# Antibody substitutions at a helix and its flanking loops on a YwqK family antitoxin

This site asks a binder to cover greasy side chains while satisfying the polar groups among them. On the target, a YwqK family antitoxin from an Ignavibacteria bacterium, a helical stretch mixes valine and isoleucine with glutamine, histidine and acidic residues, and nearby loops are similarly varied. All structures and outcomes here are computed, and none is measured.

Target sequence: MNDQLHRENGPAVELTDGHKKWYLNGKLHRGDGPAVEYVNGSKHWYLNGIRHREDGPAIEYGNGDRLWYLNGELHREDGPAKERANGNKYWYLNGNEIEYDPATWDHRVQESHVENIMND

Starting antibody Fv: VH: QVQLVQSGAEVKKPGASVKLSCKASGYKLTPELFHWVRQAPGQSLEWLGWILILVDKIQYSQKFQDRVTITRDTSARTSYMELSSLRSGDTAVYFCARGKGYARYFTFDYWGKGTLVTVSS VL: DIQMTQSPDSLAVSLGERATINCKSSQSLFKKKTQQNQLAWYQQKPGQPPKVLIYWANKRESGVPDRFSASGSGTDFTLTISSLQAADVAVYYCHQSLKSPLTFGQGTKVEIK

Predicted structure:
């Protein structure tokens, strides 16, 4: 342990009422799992305080709802970014809800990337 | 299965030009954004520019913008890089590379195997 | 241009020991829009293209062994190999993607002592 443990170490686990939270530099953060685990089974993924997960839903609610986020925005290219436990599904790109059409979806995904690159 | 297939090695004389190709194959990652990066023997990596082949949008490294031309064939999922007025210092392996897309456009997750260009008199 | 300086230039570490590589940028690499430091670490073995290990300064790429970790923010960054393996003999590069031109550190060669 070096003398900067509380600043250089990875996320700290915080057990408040059975909940678990991981922090890095005062922000919710965990690279290898959810940064927040609630007692009711809900799980939330964060990197550096920003809701983000590349390999699955960034929110898994205890009730079965699942939400996909990249860089703080609802976003999913290979399926609906919101999947409700009741079976309802909603598609989002860059935080905007898109009416899903399988004939045009790939084009809408391409457009969202062009916008991101051009506005960077 | 994303692969970047690059053209074969080239031997050129000083003053000539070389045109290299990089073809994406396998699963289509969007956007089709290609980076060109070179590495001289025993040296670090040097970024040359990128092209977004869907809309023919390009950004060049300012160091190379007078000698590098990056082009595309969108239907072939291919980027080309041409370097003119070659000199011995341009001897290098030329890579193409790409990121995984959203929020990672400029992280080089996929690389071609590289094309050696040798400039000798 | 953002200059990237690695230290040391070369490093010999006994098998199973810790290897530490530092990278310093001439400007902060923090991007407010994404709230991430635009710094990546690459591994390159002879005759091969580079392979990404870490992106956003501290996020390990999928499939990269957990003996690789990274930290840092702003201008000072560190890659750590907690227990060096024979397969880790390579040259390591840091890379900034905040501003054009995209630039790499000069590389750090890691060898078994």
């Amino acid at each position: 342990m070096n003398d900067q443990l509380h600043r250089e170490n990875g996320p700290a686990v915080e057990l408040t009422d059975g909940h678990k939270k991981w922090y890095l530099n005062g922000k919710l953060h965990r690279g290898d799992g959810p940064a927040v685990e609630y007692v009711n089974g809900s799980k939330h993924w964060y990197l550096n305080g920003i809701r983000h997960r590349e390999d699955g839903p960034a929110i898994e609610y205890g009730n079965g709802d699942r939400l996909w986020y990249l860089n703080g925005e609802l976003h999913r290219e290979d399926g609906p970014a919101k999947e409700r436990a009741n079976g309802n599904k909603y598609w989002y790109l860059n935080g905007n809800e898109i009416e899903y059409d399988p004939a045009t979806w790939d084009h809408r995904v391409q457009e969202s990337h062009v916008e991101n690159i051009m506005n960077d | 299965q994303v692969q970047l297939v690059q053209s074969g090695a080239e031997v050129k004389k000083p003053g000539a030009s070389v045109k290299l190709s990089c073809k994406a194959s396998g699963y289509k990652l969007t956007p089709e954004l290609f980076h060109w990066v070179r590495q001289a023997p025993g040296q670090s990596l040097e970024w040359l520019g990128w092209i977004l082949i869907l809309v023919d949008k390009i950004q060049y490294s300012q160091k190379f913008q007078d000698r590098v031309t990056i082009t595309r064939d969108t239907s072939a999922r291919t980027s080309y890089m041409e370097l003119s007025s070659l000199r011995s210092g341009d001897t290098a392996v030329y890579f193409c590379a790409r990121g995984k897309g959203y929020a990672r456009y400029f992280t080089f997750d996929y690389w071609g195997k590289g094309t050696l260009v040798t400039v000798s008199s | 241009d953002i200059q990237m300086t690695q230290s040391p230039d070369s490093l010999a570490v006994s098998l199973g020991e810790r290897a530490t590589i530092n990278c310093k940028s001439s400007q902060s690499l923090f991007k407010k829009k994404t709230q991430q430091n635009q710094l990546a670490w690459y591994q390159q073995k002879p005759g091969q293209p580079p392979k990404v290990l870490i992106y956003w300064a501290n996020k390990r790429e999928s499939g990269v062994p957990d003996r690789f970790s990274a930290s840092g923010s702003g201008t000072d960054f560190t890659l750590t190999i907690s227990s060096l393996q024979a397969a880790d003999v390579a040259v390591y590069y840091c890379h900034q993607s905040l501003k054009s031109p995209l630039t790499f550190g000069q590389g750090t060669k890691v060898e078994i002592k």

Numbering is sequential along each chain. Antibody residues are marked heavy or light, and unmarked residues belong to the target. Each design is built on and compared with the working design, the best so far.

## 1. Heavy positions 31 and 104

Together, heavy p.Pro31Ser and p.Arg104His are predicted to be neutral. Serine lies against His113 as proline does. At heavy 104, the salt bridge to Glu54 gives way to a hydrogen bond and close packing with the same residue. Keeping both partners may explain the tolerance, and the starting antibody remains the working design.

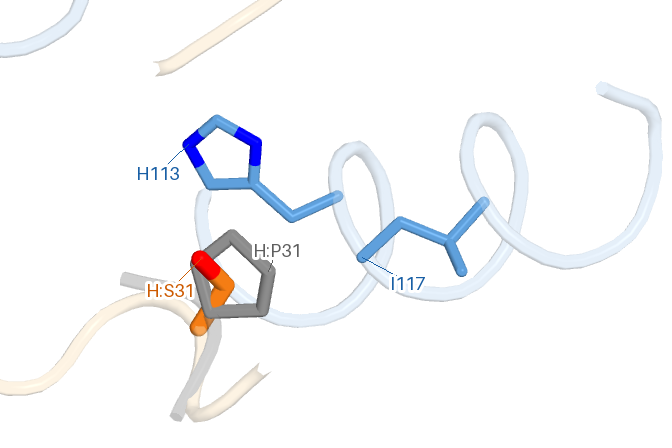
Heavy p.Pro31Ser near His113 and Ile117, with the old side chain gray, the new one orange and target residues blue. Each close-up shows one of several predicted models, with close polar atoms joined by dashes; a bond that most other predictions lack is treated as absent in the text.

## 2. Heavy position 105

Heavy p.Tyr105Arg is predicted to be strongly deleterious and is dropped. The tyrosine in CDR-H3 hydrogen-bonds to His113 and Asn116 and covers Ile117, whereas the arginine variant cannot be placed reliably on the target. A flexible, charged side chain probably suits this partly hydrophobic helix face poorly.

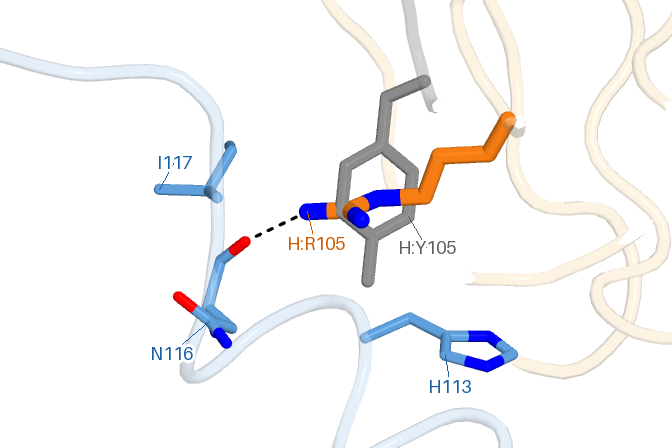
Heavy p.Tyr105Arg beside His113, Asn116 and Ile117.

## 3. Heavy position 57

With heavy p.Lys57Ile, computed binding is essentially unchanged. Both side chains rest against Met118, which suggests that this CDR-H2 lysine contributes through its hydrocarbon stem more than its charge. The working design keeps lysine.

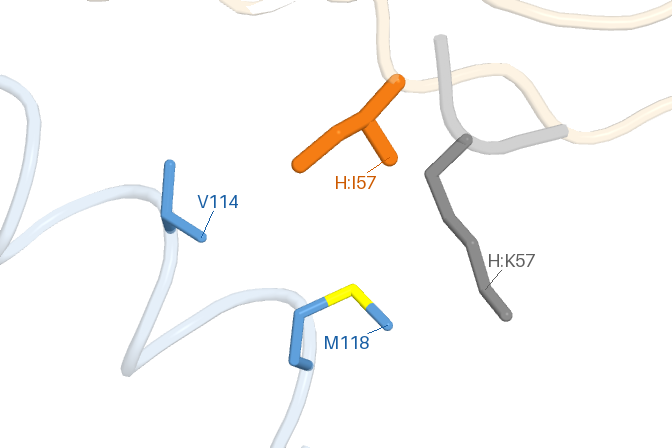
Heavy p.Lys57Ile beside Val114 and Met118.

## 4. Heavy position 101 and light positions 33 and 34

Combining heavy p.Gly101Asp with light p.Lys33Ser and p.Thr34Leu sends computed binding sharply down. Beforehand, light Thr34 sits against Asn71, light Lys33 grazes Asn71 and Asn119, and heavy Gly101 has no lasting contact. The variant has no dependable binding orientation. Added negative charge near an acidic surface or lost glycine flexibility could be responsible, but the causes cannot be separated. None of the substitutions is kept.

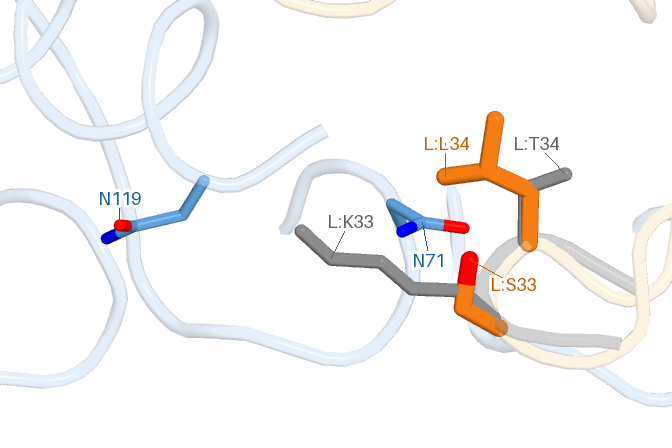
Light p.Thr34Leu and p.Lys33Ser near Asn71 and Asn119, with the variant overlaid on the earlier design's pose.

## 5. Heavy position 30 and light position 35

Heavy p.Thr30Gly with light p.Gln35Asn gives a better predicted binder, which becomes the working design. Both positions give up hydrogen bonds: heavy 30 loses its backbone bond to His113, and light 35 loses its bond to Lys27 while staying against Ile50. Meanwhile, heavy Lys28 forms a salt bridge with Asp106, and heavy Leu29 meets Asp106 and Val109. CDR-H1 may settle differently along the helix, though neither substitution can be credited alone.

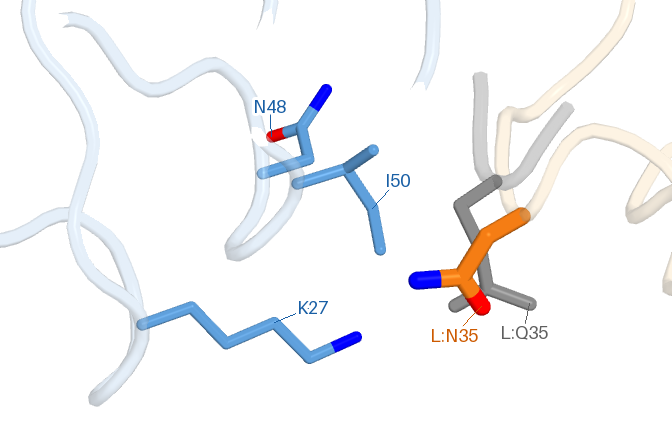
Light p.Gln35Asn with Lys27, Asn48 and Ile50.

## 6. Heavy positions 31, 32 and 52

For heavy p.Pro31Tyr, p.Glu32Asn and p.Leu52Ala, the predicted effect is positive, and all are carried forward. The antibody shifts on the target. Where proline only brushes the helix, heavy Tyr31 reaches Val109 and hydrogen-bonds to the Glu77 backbone. Heavy 32, previously without a steady partner, makes a backbone hydrogen bond to Gln110.

Heavy 52 leaves Val114, Ile117 and Met118 for Gln110, while heavy Trp50 moves onto Val114 and Ile117. The smaller alanine plausibly makes room for this arrangement, but the gain belongs to the set.

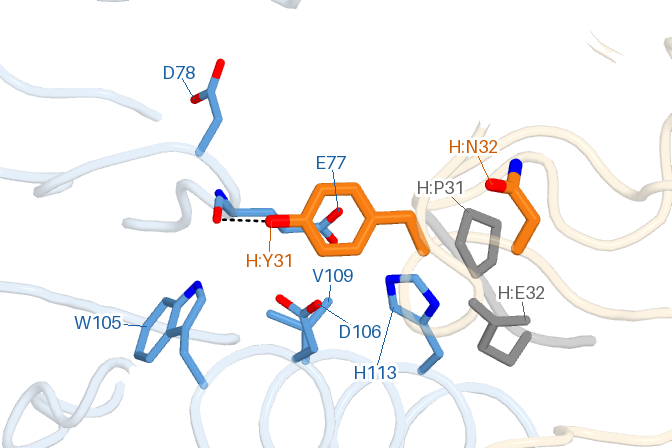
Heavy p.Pro31Tyr and p.Glu32Asn near Glu77, Asp106, Val109 and His113, with the old binder overlaid on the new pose.

## 7. Heavy positions 30 and 31

The reversions heavy p.Gly30Thr and p.Tyr31Pro are predicted to be neutral and are not adopted. Threonine finds no steady partner, and the heavy Lys28 salt bridge disappears. Proline gives up Glu77 but lies against Asp106 and Val109, with a backbone hydrogen bond to Gln110. Neither heavy Gly30 nor heavy Tyr31 therefore appears essential in this background.

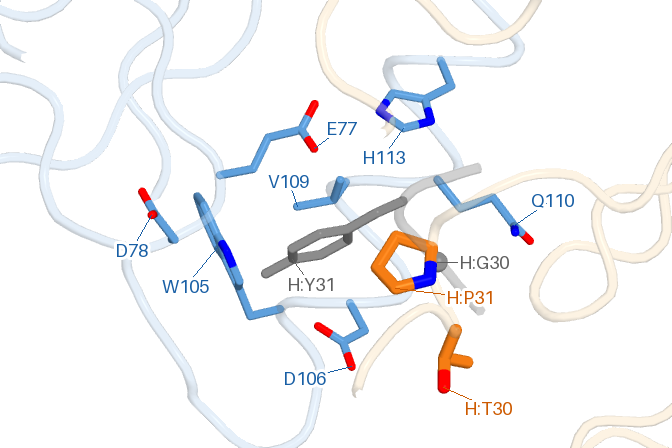
Heavy p.Tyr31Pro and p.Gly30Thr near Glu77, Asp106, Val109 and Gln110.

## 8. Heavy positions 52 and 105 and light position 35

Heavy p.Ala52Leu, heavy p.Tyr105Arg and light p.Asn35Gln together yield a poorer predicted binder, so the working design stands. Leucine keeps the Gln110 contact, and glutamine trades Asn48 for Lys27 and Ile50. Arginine retains Asn116 and Ile117 and gains a salt bridge with Asp120, but leaves His113. Heavy Trp50 also loses Val114. The result agrees with arginine being unsuitable at heavy 105, although the reversions may contribute.

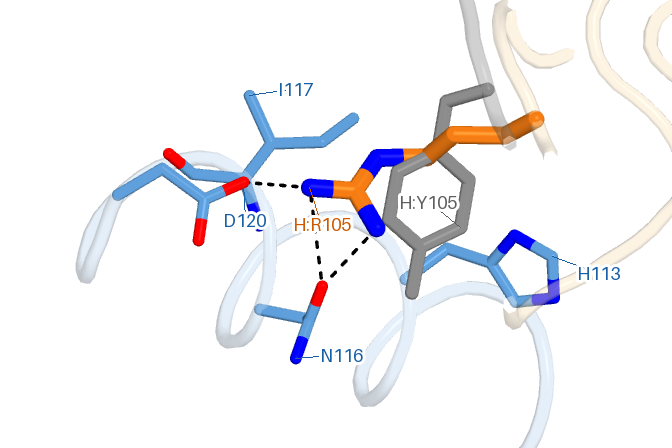
Heavy p.Tyr105Arg with His113, Asn116, Ile117 and Asp120.

## 9. Heavy positions 55, 57 and 106

With heavy p.Val55Asp, p.Lys57Arg and p.Phe106His, the predicted effect is strongly negative, and the set is discarded. The original residues line the helix: valine against His107, Gln110 and Glu111, lysine against Val114 and Met118, and phenylalanine against Ile117. No convincing complex emerges for the variant. An aspartate near Glu111 may be repelled, and histidine offers Ile117 a more polar surface, but neither explanation is tested alone.

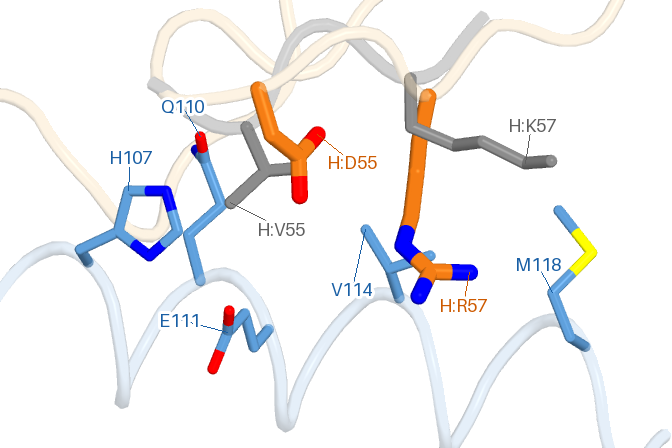
Heavy p.Val55Asp and p.Lys57Arg near His107, Gln110, Glu111, Val114 and Met118, with the variant overlaid on the earlier design's pose.

## 10. Light position 59

Light p.Lys59Phe is predicted to be beneficial and joins the working design. By this stage the CDR-L2 lysine has no persistent contact, whereas phenylalanine settles against Leu47. Shielding this loop leucine with an aromatic ring is a likely source of the gain. Elsewhere, heavy Tyr102 gains contact with His113 and a hydrogen bond to Asn94.

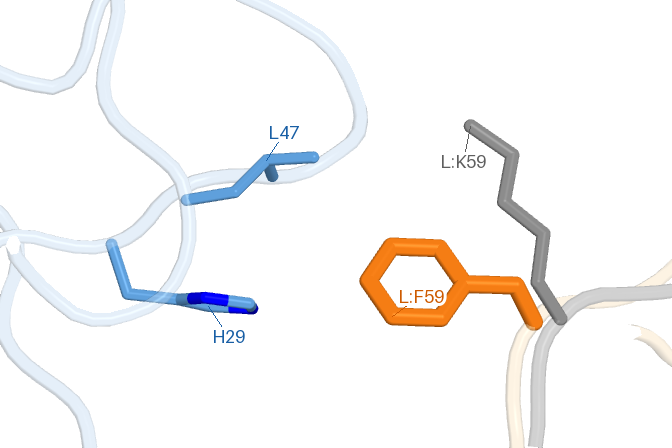
Light p.Lys59Phe beside His29 and Leu47.

## 11. Heavy positions 54 and 57

After heavy p.Leu54Asp and p.Lys57Leu, computed binding goes down steeply, and neither is retained. Aspartate keeps the backbone hydrogen bond to Gln110 and adds a bond to His113, but loses leucine's packing against Asp106 and Gln110. Heavy 57 extends from Val114 to Ile117 and Met118. However, the antibody shifts, and heavy Tyr31 loses Glu77 and Val109. Since isoleucine is tolerated at heavy 57 in design 3, repulsion between the new aspartate and Asp106 is the likelier cause, though unproven.

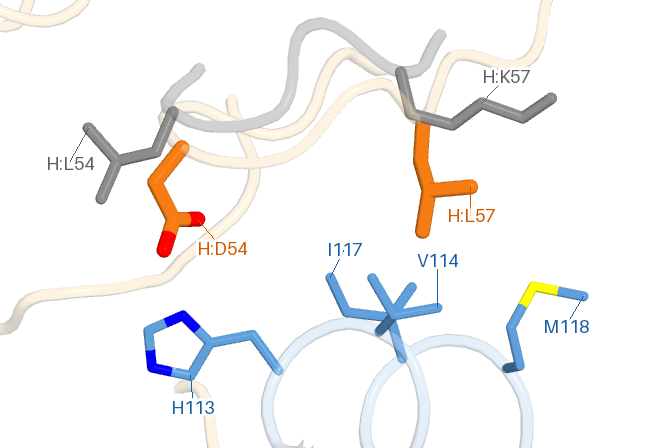
Heavy p.Leu54Asp and p.Lys57Leu near His113, Val114, Ile117 and Met118, with the old binder overlaid on the new pose.

## 12. Heavy position 105 and light position 100

When heavy p.Tyr105Leu is paired with light p.Ser100Arg, computed binding goes up, and both enter the working design. Leucine stays against His113 and Ile117 but lacks tyrosine's hydrogen bond to Asn116. Light Arg100 only skims Ile117, where serine has no stable contact. Heavy Ala103 gains a backbone hydrogen bond to Asn71. Alongside the heavy Arg105 variants, this suggests that heavy 105 needs hydrophobic bulk more than hydrogen bonding, although the light substitution may share the credit.

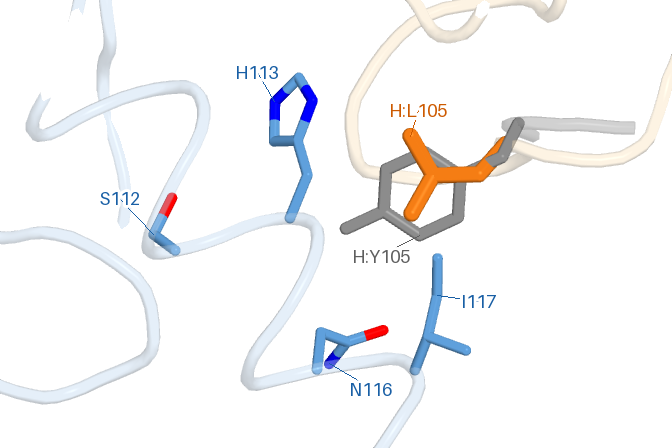
Heavy p.Tyr105Leu with Ser112, His113, Asn116 and Ile117.

## 13. Heavy positions 29 and 100

Heavy p.Leu29Phe and p.Lys100Ser leave predicted binding about level and are not kept. Heavy 29 loses its backbone hydrogen bond to Gln110, but heavy Gly30 picks one up, perhaps compensating. Neither the phenylalanine nor either residue at heavy 100 engages the target steadily.

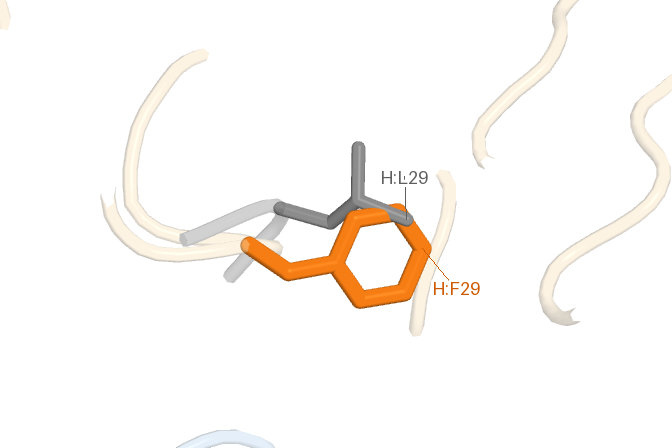
Heavy p.Leu29Phe, with no target residue close enough to be drawn.

## 14. Heavy position 55

Heavy p.Val55Ile is predicted to be neutral. Isoleucine preserves the His107 and Gln110 contacts, including the backbone hydrogen bond, and also reaches Glu111 and Val114. The extra reach brings no evident benefit, and valine stays.

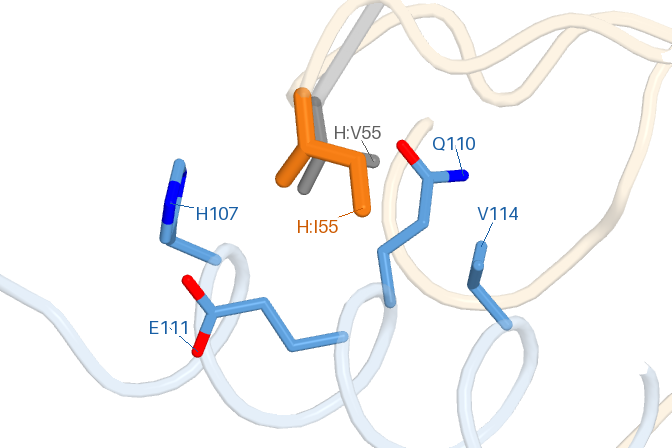
Heavy p.Val55Ile with His107, Gln110, Glu111 and Val114.

## 15. Heavy position 33

For heavy p.Leu33Ile, the predicted effect is negligible. Leucine lies at the edge of Ile117, whereas isoleucine sits against both His113 and Ile117. The contacts do not explain why this closer fit fails to help, and leucine is retained.

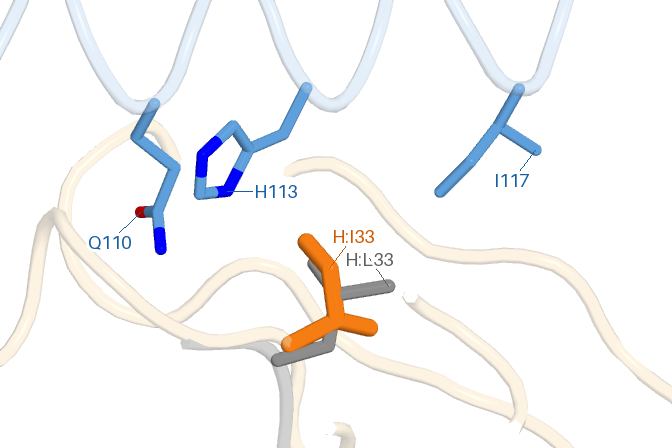
Heavy p.Leu33Ile near Gln110, His113 and Ile117.

## The best design and the preferences of the site

Design 12 is the best overall, a far better predicted binder than the start, with a confidently modelled interface. It carries heavy p.Thr30Gly, p.Pro31Tyr, p.Glu32Asn, p.Leu52Ala and p.Tyr105Leu, with light p.Gln35Asn, p.Lys59Phe and p.Ser100Arg.

Final sequence: VH: QVQLVQSGAEVKKPGASVKLSCKASGYKLGYNLFHWVRQAPGQSLEWLGWIAILVDKIQYSQKFQDRVTITRDTSARTSYMELSSLRSGDTAVYFCARGKGYARLFTFDYWGKGTLVTVSS VL: DIQMTQSPDSLAVSLGERATINCKSSQSLFKKKTNQNQLAWYQQKPGQPPKVLIYWANFRESGVPDRFSASGSGTDFTLTISSLQAADVAVYYCHQSLKRPLTFGQGTKVEIK

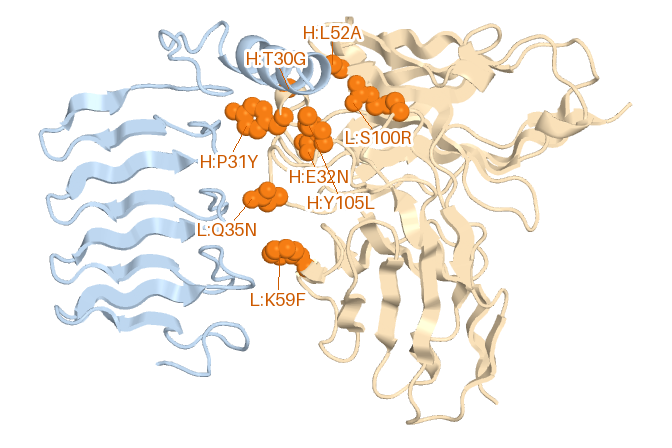
The final complex, with the target pale blue, the binder pale orange and side chains that differ from the start as orange spheres.

The predictions favor hydrophobic cover along the helix. Heavy Trp50, Leu105 and Phe106 surround Ile117, with the tryptophan also reaching Val114 and Met118. Heavy Leu54 and Val55 supply aliphatic surface near Gln110, which anchors backbone hydrogen bonds from CDR-H1 and CDR-H2. A small residue at heavy 52 accompanies this arrangement.

On the loops, the models favor aromatic rings: heavy Tyr102 against Leu70 and His75, light Trp56 against His52, and light Phe59 against Leu47, the only gain traced to a single substitution. Light Asn35 and Gln36 provide amides for Asn48. Basic residues meet the acids, pairing heavy Lys28 with Asp106, heavy Arg104 with Glu54 and light Lys31 with Asp120, although not every salt bridge appears essential.

The predictions argue against arginine at heavy 105 and, less directly, against aspartate at heavy 54, 55 or 101, each tried only in combination. They favor keeping charge away from the hydrophobic helix face, and they do not reward extra contacts for their own sake.